# Reshaping a nanobody against holo-[acyl-carrier-protein] synthase

The starting design is a 126-residue nanobody that rests against a largely helical surface of holo-[acyl-carrier-protein] synthase from Gammaproteobacteria.

Target sequence: MIVSIGTDICSLSRIESAWRRFGDRFVERVLSAGERRAFYELAVANRAAYLCKRFAAKEALGKALGTGIGAGISWQHMEVRRRRGEAPEVVLSGEAKVRADAMGVERIHLSLSDEKDFALAFAVFESR

Starting nanobody: QVQLVESGGGLVQPGGSLRLSCAASGSIFSINDMGWYRQAPGKQRELVAHIMYNGFAVYADSVKGRFTISRDNAKNTVYLQMNSLKPEDTAVYYCNEIPPDSSVDLSDLGGSGVSWGQGTQVTVSS

Co-folded model of the target and the binder:
């Protein structure tokens, strides 16, 4: 049963502008530790797209939680993992996981798409 | 052209609080990022808080944990709640829209389409 959905679209130039102004502080705000390791292993030319996709993904997850990000839900409570040849995997922790569990969520589906100018994320929360 | 009016500044004692407001008029406030900047005498203007149109906020290290930026897109208004104020926070505070184009540095982003308001003075007495 689908319990909730969330979607977000993120401008690459907006992300690059914030990243230029705040540097690693922006990256640390958006990305989990595992995501940061993957990020810094990327070629520099690909880093902005990675940030943009993760930003959109976490906004979509926050919308699917029904709260947005804030009010106890942190960007650090969300990690998007990508294994070669597989769909993105979402791992929730902290208050984000508590809320998802309270909603009866058993599976999280995430789809990401990007273009030169933006990234799109679509999240589906599924119960039994 | 965007017109920006800052208000809410004043004189406070160390440890005090102030809430600044920025009323924006003109084009597409609800889709633009907004920032609070400050400029102390003899110093360059610095960005202290940045809020994206969707509410994502980032802060300079010097104000993190003490300042909170927020926005009300229906009122075309950005706020800066300043708590635990220090003498080092004494400056003229400005708000501005931030164009999303990252291909040029900040000085080029402020081209003919962006202007500064008069700002609002915040003074924290020592």
């Amino acid at each position: 049963m689908i319990v909730s959905i969330g979607t977000d679209i993120c401008s690459l130039s907006r992300i690059e502008s914030a990243w230029r102004r705040f540097g690693d502080r922006f990256v640390e705000r958006v990305l989990s530790a595992g995501e940061r390791r993957a990020f810094y292993e990327l070629a520099v030319a690909n880093r902005a797209a990675y940030l943009c996709k993760r930003f959109a993904a976490k906004e979509a997850l926050g919308k699917a939680l029904g709260t947005g990000i804030g009010a106890g839900i942190s960007w650090q409570h969300m990690e998007v993992r990508r294994r070669r040849g597989e769909a993105p995997e979402v791992v929730l922790s902290g208050e984000a996981k508590v809320r998802a569990d309270a909603m009866g969520v058993e599976r999280i589906h995430l789809s990401l798409s990007d273009e030169k100018d933006f990234a799109l994320a679509f999240a589906v929360f599924e119960s039994r | 052209q965007v017109q920006l009016v800052e208000s809410g500044g004043g004189l406070v004692q160390p440890g005090g609080s102030l809430r600044l407001s920025c009323a924006a008029s003109g084009s597409i406030f609800s889709i633009n990022d907004m920032g609070w900047y400050r400029q102390a005498p003899g110093k360059q203007r610095e960005l202290v808080a940045h809020i994206m149109y969707n509410g994502f906020a980032v802060y300079a290290d010097s104000v993190k944990g003490r300042f909170t930026i927020s926005r009300d897109n229906a009122k075309n208004t950005v706020y800066l709640q300043m708590n635990s104020l220090k003498p080092e926070d004494t400056a003229v505070y400005y708000c501005n829209e931030i164009p999303p184009d990252s291909s040029v540095d900040l000085s080029d982003l402020g081209g003919s389409g962006v202007s500064w308001g008069q700002g609002t003075q915040v003074t924290v007495s020592s």

Residues are numbered sequentially along each chain, not by an antibody scheme. The binder's CDR2 supplies much of the interface, setting Met52, Phe56 and Val58 against a patch that includes target Phe22, Phe26 and Phe55. Binder Asp33 and Asp61 form salt bridges with target Arg14 and Arg25, respectively.

All structures and binding effects here come from computation, not experiment. Each round is compared with the reference, the best design so far.

## 1. Phe56Tyr

What does an added hydroxyl do at this CDR2 position? Phe56Tyr is expected to hurt. The phenylalanine nestles among target Phe26, Arg29, Val30, Phe55 and Trp75, whereas the variant cannot be placed with confidence. This mostly nonpolar pocket probably offers a hydroxyl little to replace the water it loses.

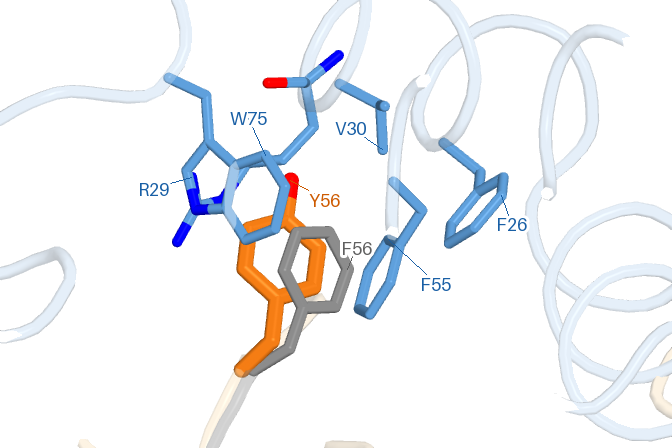
Phe56Tyr overlaid on the earlier pose, with the old side chain gray, the new one orange, and target Phe26, Arg29, Val30, Phe55 and Trp75 blue. The close-ups each come from a single predicted structure, whose polar contacts are dashed; some don't hold up in repeat predictions, and the text doesn't count them.

## 2. Phe56Met

How does a flexible, nonpolar chain fare in the same pocket? With Phe56Met, predicted affinity decreases, and no reliable pose emerges. Taken with the tyrosine result, this suggests that the pocket prefers a side chain that is both aromatic and wholly nonpolar.

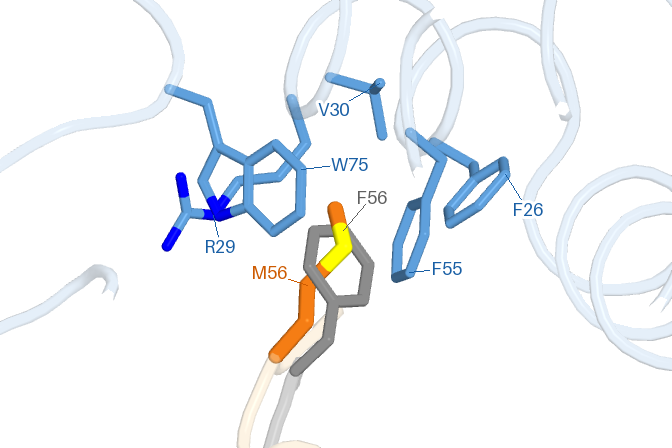
Phe56Met among target Phe26, Arg29, Val30, Phe55 and Trp75.

## 3. Met52Leu

What if the CDR2 methionine becomes a branched residue? Met52Leu gives a poorer predicted binder. Methionine lies against target Arg14, Phe26 and Phe55, while the leucine variant has no dependable placement. Its shorter reach may be the reason.

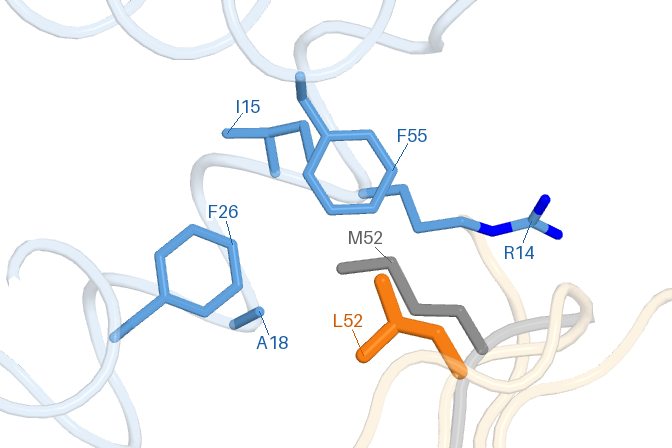
Met52Leu beside target Arg14, Ile15, Ala18, Phe26 and Phe55.

## 4. Met52Phe

What does an aromatic ring do there? Met52Phe is predicted to boost binding and becomes the reference. The ring keeps methionine's contacts with target Arg14, Phe26 and Phe55 and also reaches Ala18. It likely fills the space more completely, with the target's own rings as suitable neighbours.

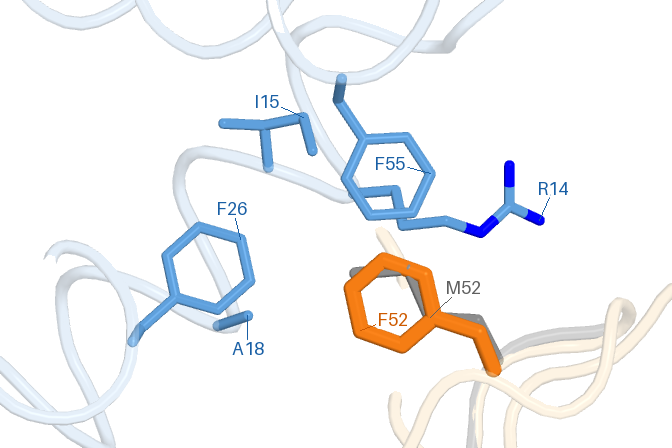
Met52Phe beside target Arg14, Ile15, Ala18, Phe26 and Phe55.

## 5. Ser103Val

What follows from making this CDR3 serine nonpolar? The Ser103Val variant is less likely to bind, by the model. Serine only grazes target Arg20, and the variant's placement is uncertain, so the contacts do not explain the loss.

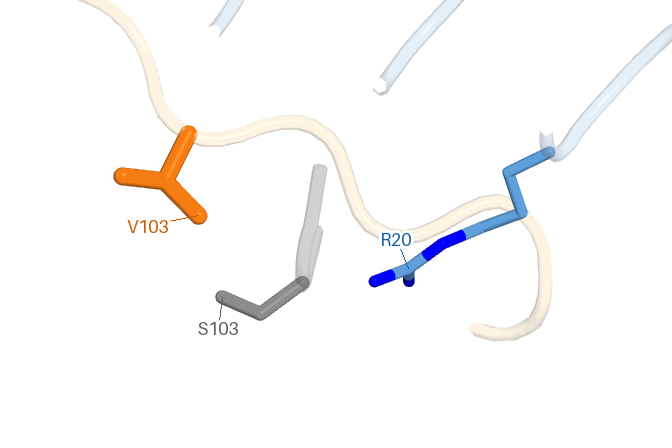
Ser103Val overlaid on the earlier pose, near target Arg20.

## 6. Ile98Gln

How does a polar amide fare near the start of CDR3? Predicted affinity decreases sharply with Ile98Gln. In the reference, isoleucine just brushes target Ser17 and Arg21, and the variant yields no trustworthy pose. Such light contact hardly accounts for the drop; isoleucine might instead support the loop's shape.

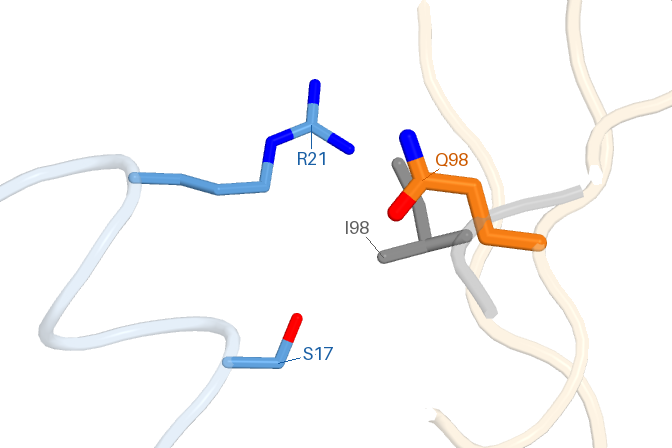
Ile98Gln near target Ser17 and Arg21.

## 7. Val58Met

What does a longer side chain do at this CDR2 position? Val58Met is expected to help greatly and is carried forward. Valine in the reference touches only target Phe22, whereas methionine also reaches Arg25, Phe26 and Arg29, plausibly by bending along the rings and arginine stems.

The interface shifts elsewhere too. Binder Tyr53 gains a hydrogen bond to target Asp8, and binder Tyr53 and Asn54 both meet target Phe55. Binder Leu47, Lys64 and Ser102 lose contact with target Phe22, Arg25 and Glu16, respectively.

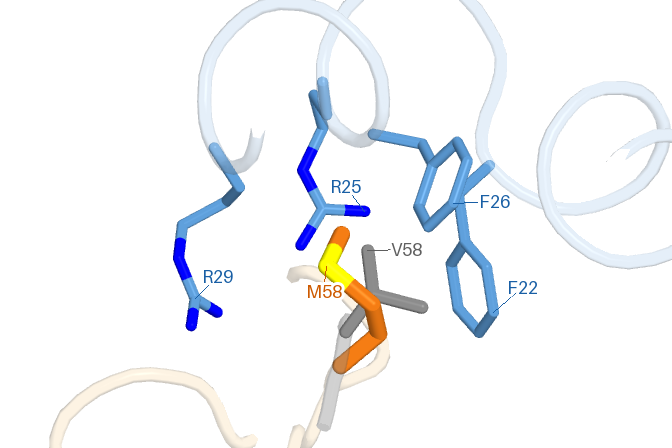
Val58Met with target Phe22, Arg25, Phe26 and Arg29.

## 8. Phe52Trp

What happens when the ring at binder position 52 grows? Phe52Trp makes a far poorer predicted binder. Tryptophan keeps target Arg14 and Phe55 and finds Ile15, but gives up Ala18 and Phe26. Binder Tyr53 loses target Asp8 and Phe55, and the backbone hydrogen bond from binder Ile31 to target Arg14 disappears. The larger ring seems to displace its neighbours.

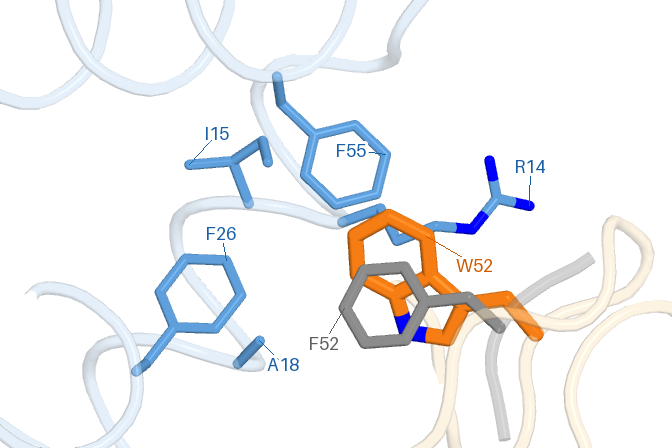
Phe52Trp beside target Arg14, Ile15, Ala18, Phe26 and Phe55.

## 9. Tyr53Gln

How does another hydrogen-bonding residue compare with this CDR2 tyrosine? Tyr53Gln is predicted to diminish binding. Tyrosine bonds to target Asp8 while leaning on Arg14 and Phe55; glutamine merely skims Arg14. Binder Ile31 also loses its bond to target Arg14, and binder Asn54 its contact with target Phe55. The ring probably both packs and positions the hydroxyl.

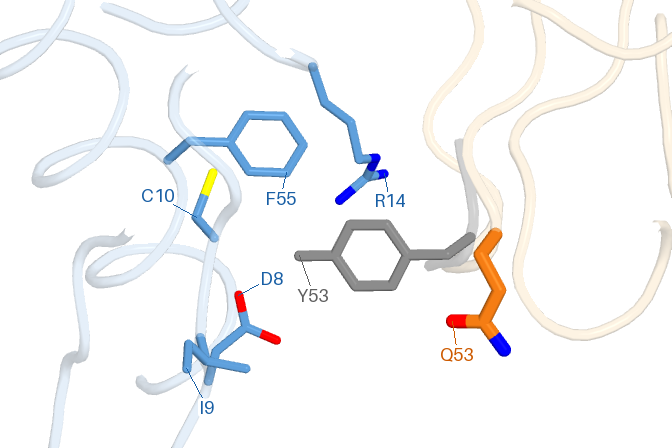
Tyr53Gln with target Asp8, Ile9, Cys10, Arg14 and Phe55.

## 10. Leu106Gln

What does a polar swap do farther along CDR3? Leu106Gln leaves predicted affinity about the same, so the reference keeps leucine. Leucine rests on target Arg21 and glutamine makes no lasting contact, which suggests that this packing contributes little.

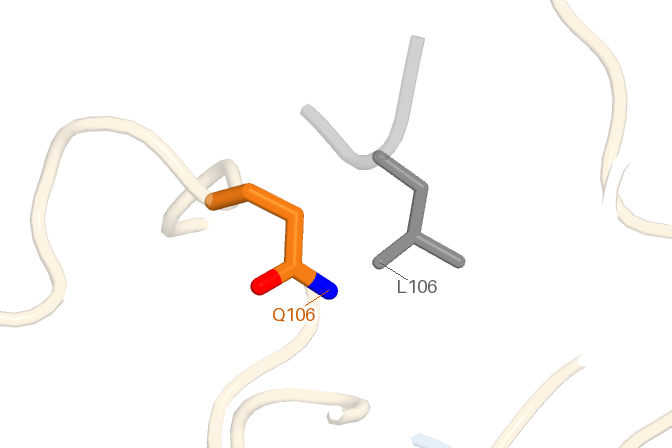
Leu106Gln, with the old binder overlaid on the new pose and no target residue close enough to draw.

## 11. Ser102Val

What comes of valine at this CDR3 position? Predicted affinity increases with Ser102Val, and the swap is kept. Serine lies against target Ser17 and Arg20, while valine only grazes Ser13 and Ser17. The gains appear elsewhere: binder Tyr37 hydrogen-bonds to target Arg21, binder Leu47 regains target Phe22, and the backbone of binder Pro100 bonds to target Ser11. The benefit may therefore come from a resettled loop.

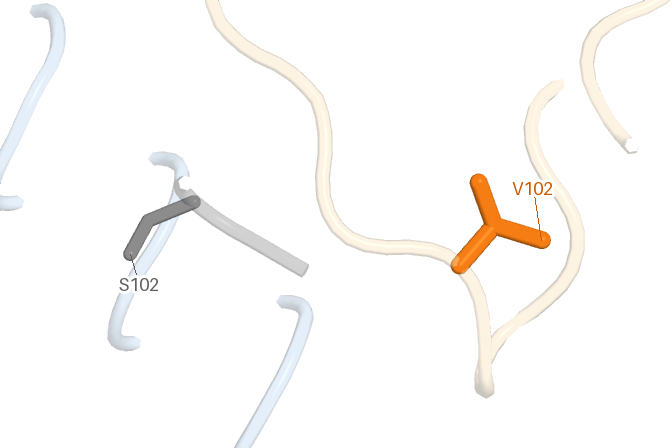
Ser102Val, with the old binder overlaid on the new pose and no target residue near enough to show.

## 12. Asp33Tyr

What if the CDR1 aspartate becomes aromatic? Asp33Tyr is expected to hurt badly. Aspartate forms a salt bridge with target Arg14, and the variant has no convincing pose. Losing the charge pair is a likely cause, although added bulk could contribute.

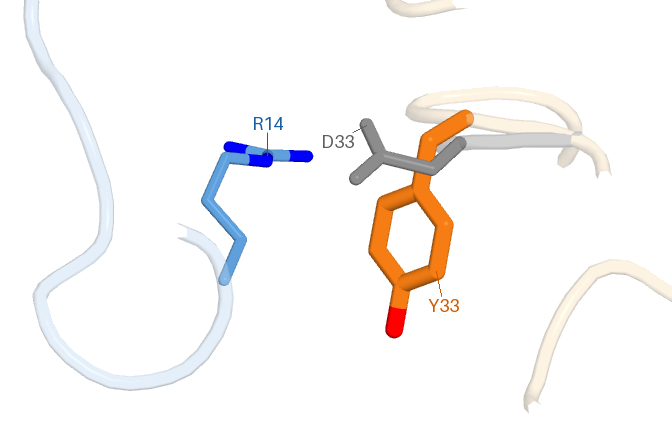
Asp33Tyr overlaid on the earlier pose, beside target Arg14.

## 13. Tyr53Leu

How does an aliphatic residue fare at binder position 53? The Tyr53Leu variant is much less likely to bind, by the model. Leucine holds none of tyrosine's contacts with target Asp8, Arg14 and Phe55. Binder Tyr37 and His50 lose hydrogen bonds to target Arg21, and binder Lys64 moves near the like-charged target Arg25. As with glutamine, the missing combination of ring and hydroxyl appears to matter.

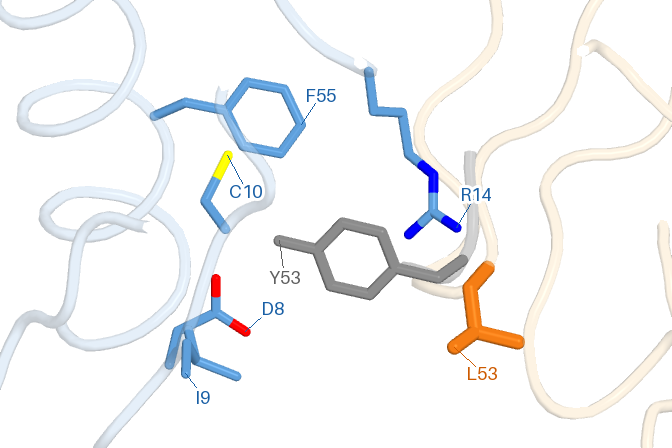
Tyr53Leu with target Asp8, Ile9, Cys10, Arg14 and Phe55.

## 14. Phe52Glu

What does a negative charge do at binder position 52? Phe52Glu is predicted to diminish binding severely. Phenylalanine contacts target Arg14, Ala18, Phe26 and Phe55, while the variant cannot be reliably placed. Despite the nearby arginine, burying a carboxylate among nonpolar groups is probably too costly.

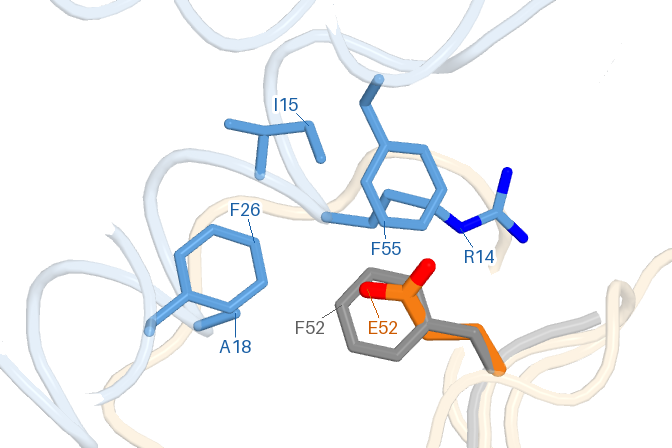
Phe52Glu overlaid on the earlier pose, beside target Arg14, Ile15, Ala18, Phe26 and Phe55.

## 15. Asn54Tyr/Ser103Trp

What if small polar residues in CDR2 and CDR3 both become aromatic? Asn54Tyr/Ser103Trp is a far poorer predicted binder. In the reference, binder Asn54 touches target Phe55 and hydrogen-bonds to target Glu59, while binder Ser103 bonds to target Ser17 and Arg20. The variant has no clear pose. Lost bonds or crowding could be responsible, and neither swap can be singled out.

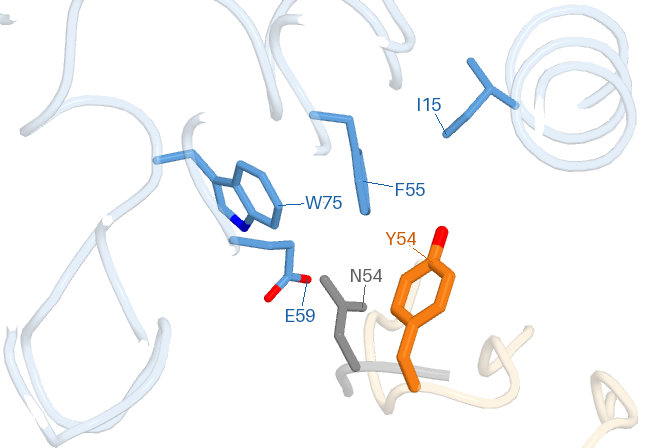
Asn54Tyr with target Ile15, Phe55, Glu59 and Trp75.

## 16. Asn54Ser/Met58Ile

How does CDR2 respond to two shorter side chains? Predicted affinity decreases steeply with Asn54Ser/Met58Ile, and the variant's placement is unresolved. Serine may fall short of target Glu59, and isoleucine may not match methionine's span across target Phe22, Arg25, Phe26 and Arg29. This round cannot separate those possibilities.

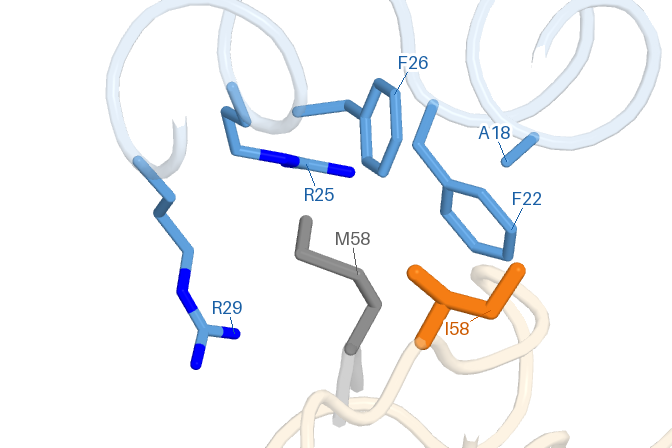
Met58Ile with target Ala18, Phe22, Arg25, Phe26 and Arg29.

## 17. Ser103Val/Leu106Trp

What do valine and tryptophan do together in CDR3? Ser103Val/Leu106Trp is expected to help, and both swaps are kept. Binder position 103 trades hydrogen bonds with target Ser17 and Arg20 for contact with Ser13. Where leucine had no stable contact, binder Trp106 lies across target Ser17, Arg20 and Arg21 and hydrogen-bonds to the Ser17 backbone. Binder Val104 also meets target Ser17, although binder Tyr37 and His50 lose their bonds to target Arg21 and binder Met58 leaves target Phe26.

Ser103Val alone was predicted to hurt in round 5, but on a different reference, so the credit here belongs to the pair.

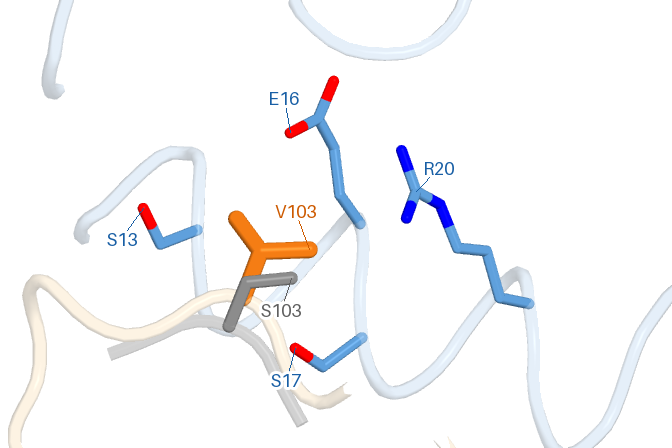
Ser103Val with target Ser13, Glu16, Ser17 and Arg20.

## What this target wants from a binder

The best design carries Met52Phe/Val58Met/Ser102Val/Ser103Val/Leu106Trp and is a far better predicted binder than the start.

Final nanobody: QVQLVESGGGLVQPGGSLRLSCAASGSIFSINDMGWYRQAPGKQRELVAHIFYNGFAMYADSVKGRFTISRDNAKNTVYLQMNSLKPEDTAVYYCNEIPPDVVVDWSDLGGSGVSWGQGTQVTVSS

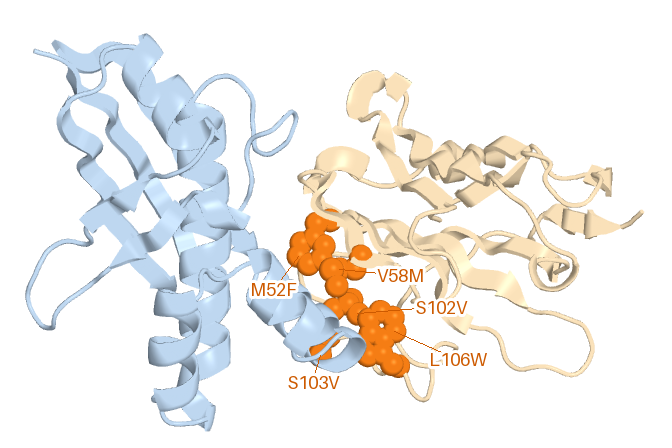
The final complex, with the target pale blue, the binder pale orange and side chains that differ from the start as orange spheres.

The predictions favor a closely fitted, nonpolar CDR2 against the target's phenylalanine-rich helices: phenylalanine at binder positions 52 and 56, and a long, flexible methionine at 58. Around this core, they favor keeping binder Asp33 paired with target Arg14 and binder Tyr53 bonded to target Asp8. Binder Asn54, bonded to target Glu59, also looks worth keeping, though it was never swapped alone. In CDR3 they favor Ile98, Val102 and the Val103/Trp106 pair, with the tryptophan spread along a target helix.

The predictions disfavor leucine, tryptophan or glutamate at binder position 52, tyrosine or methionine at 56, glutamine at 98, and replacements that remove the tyrosine ring at 53 or the negative charge at 33.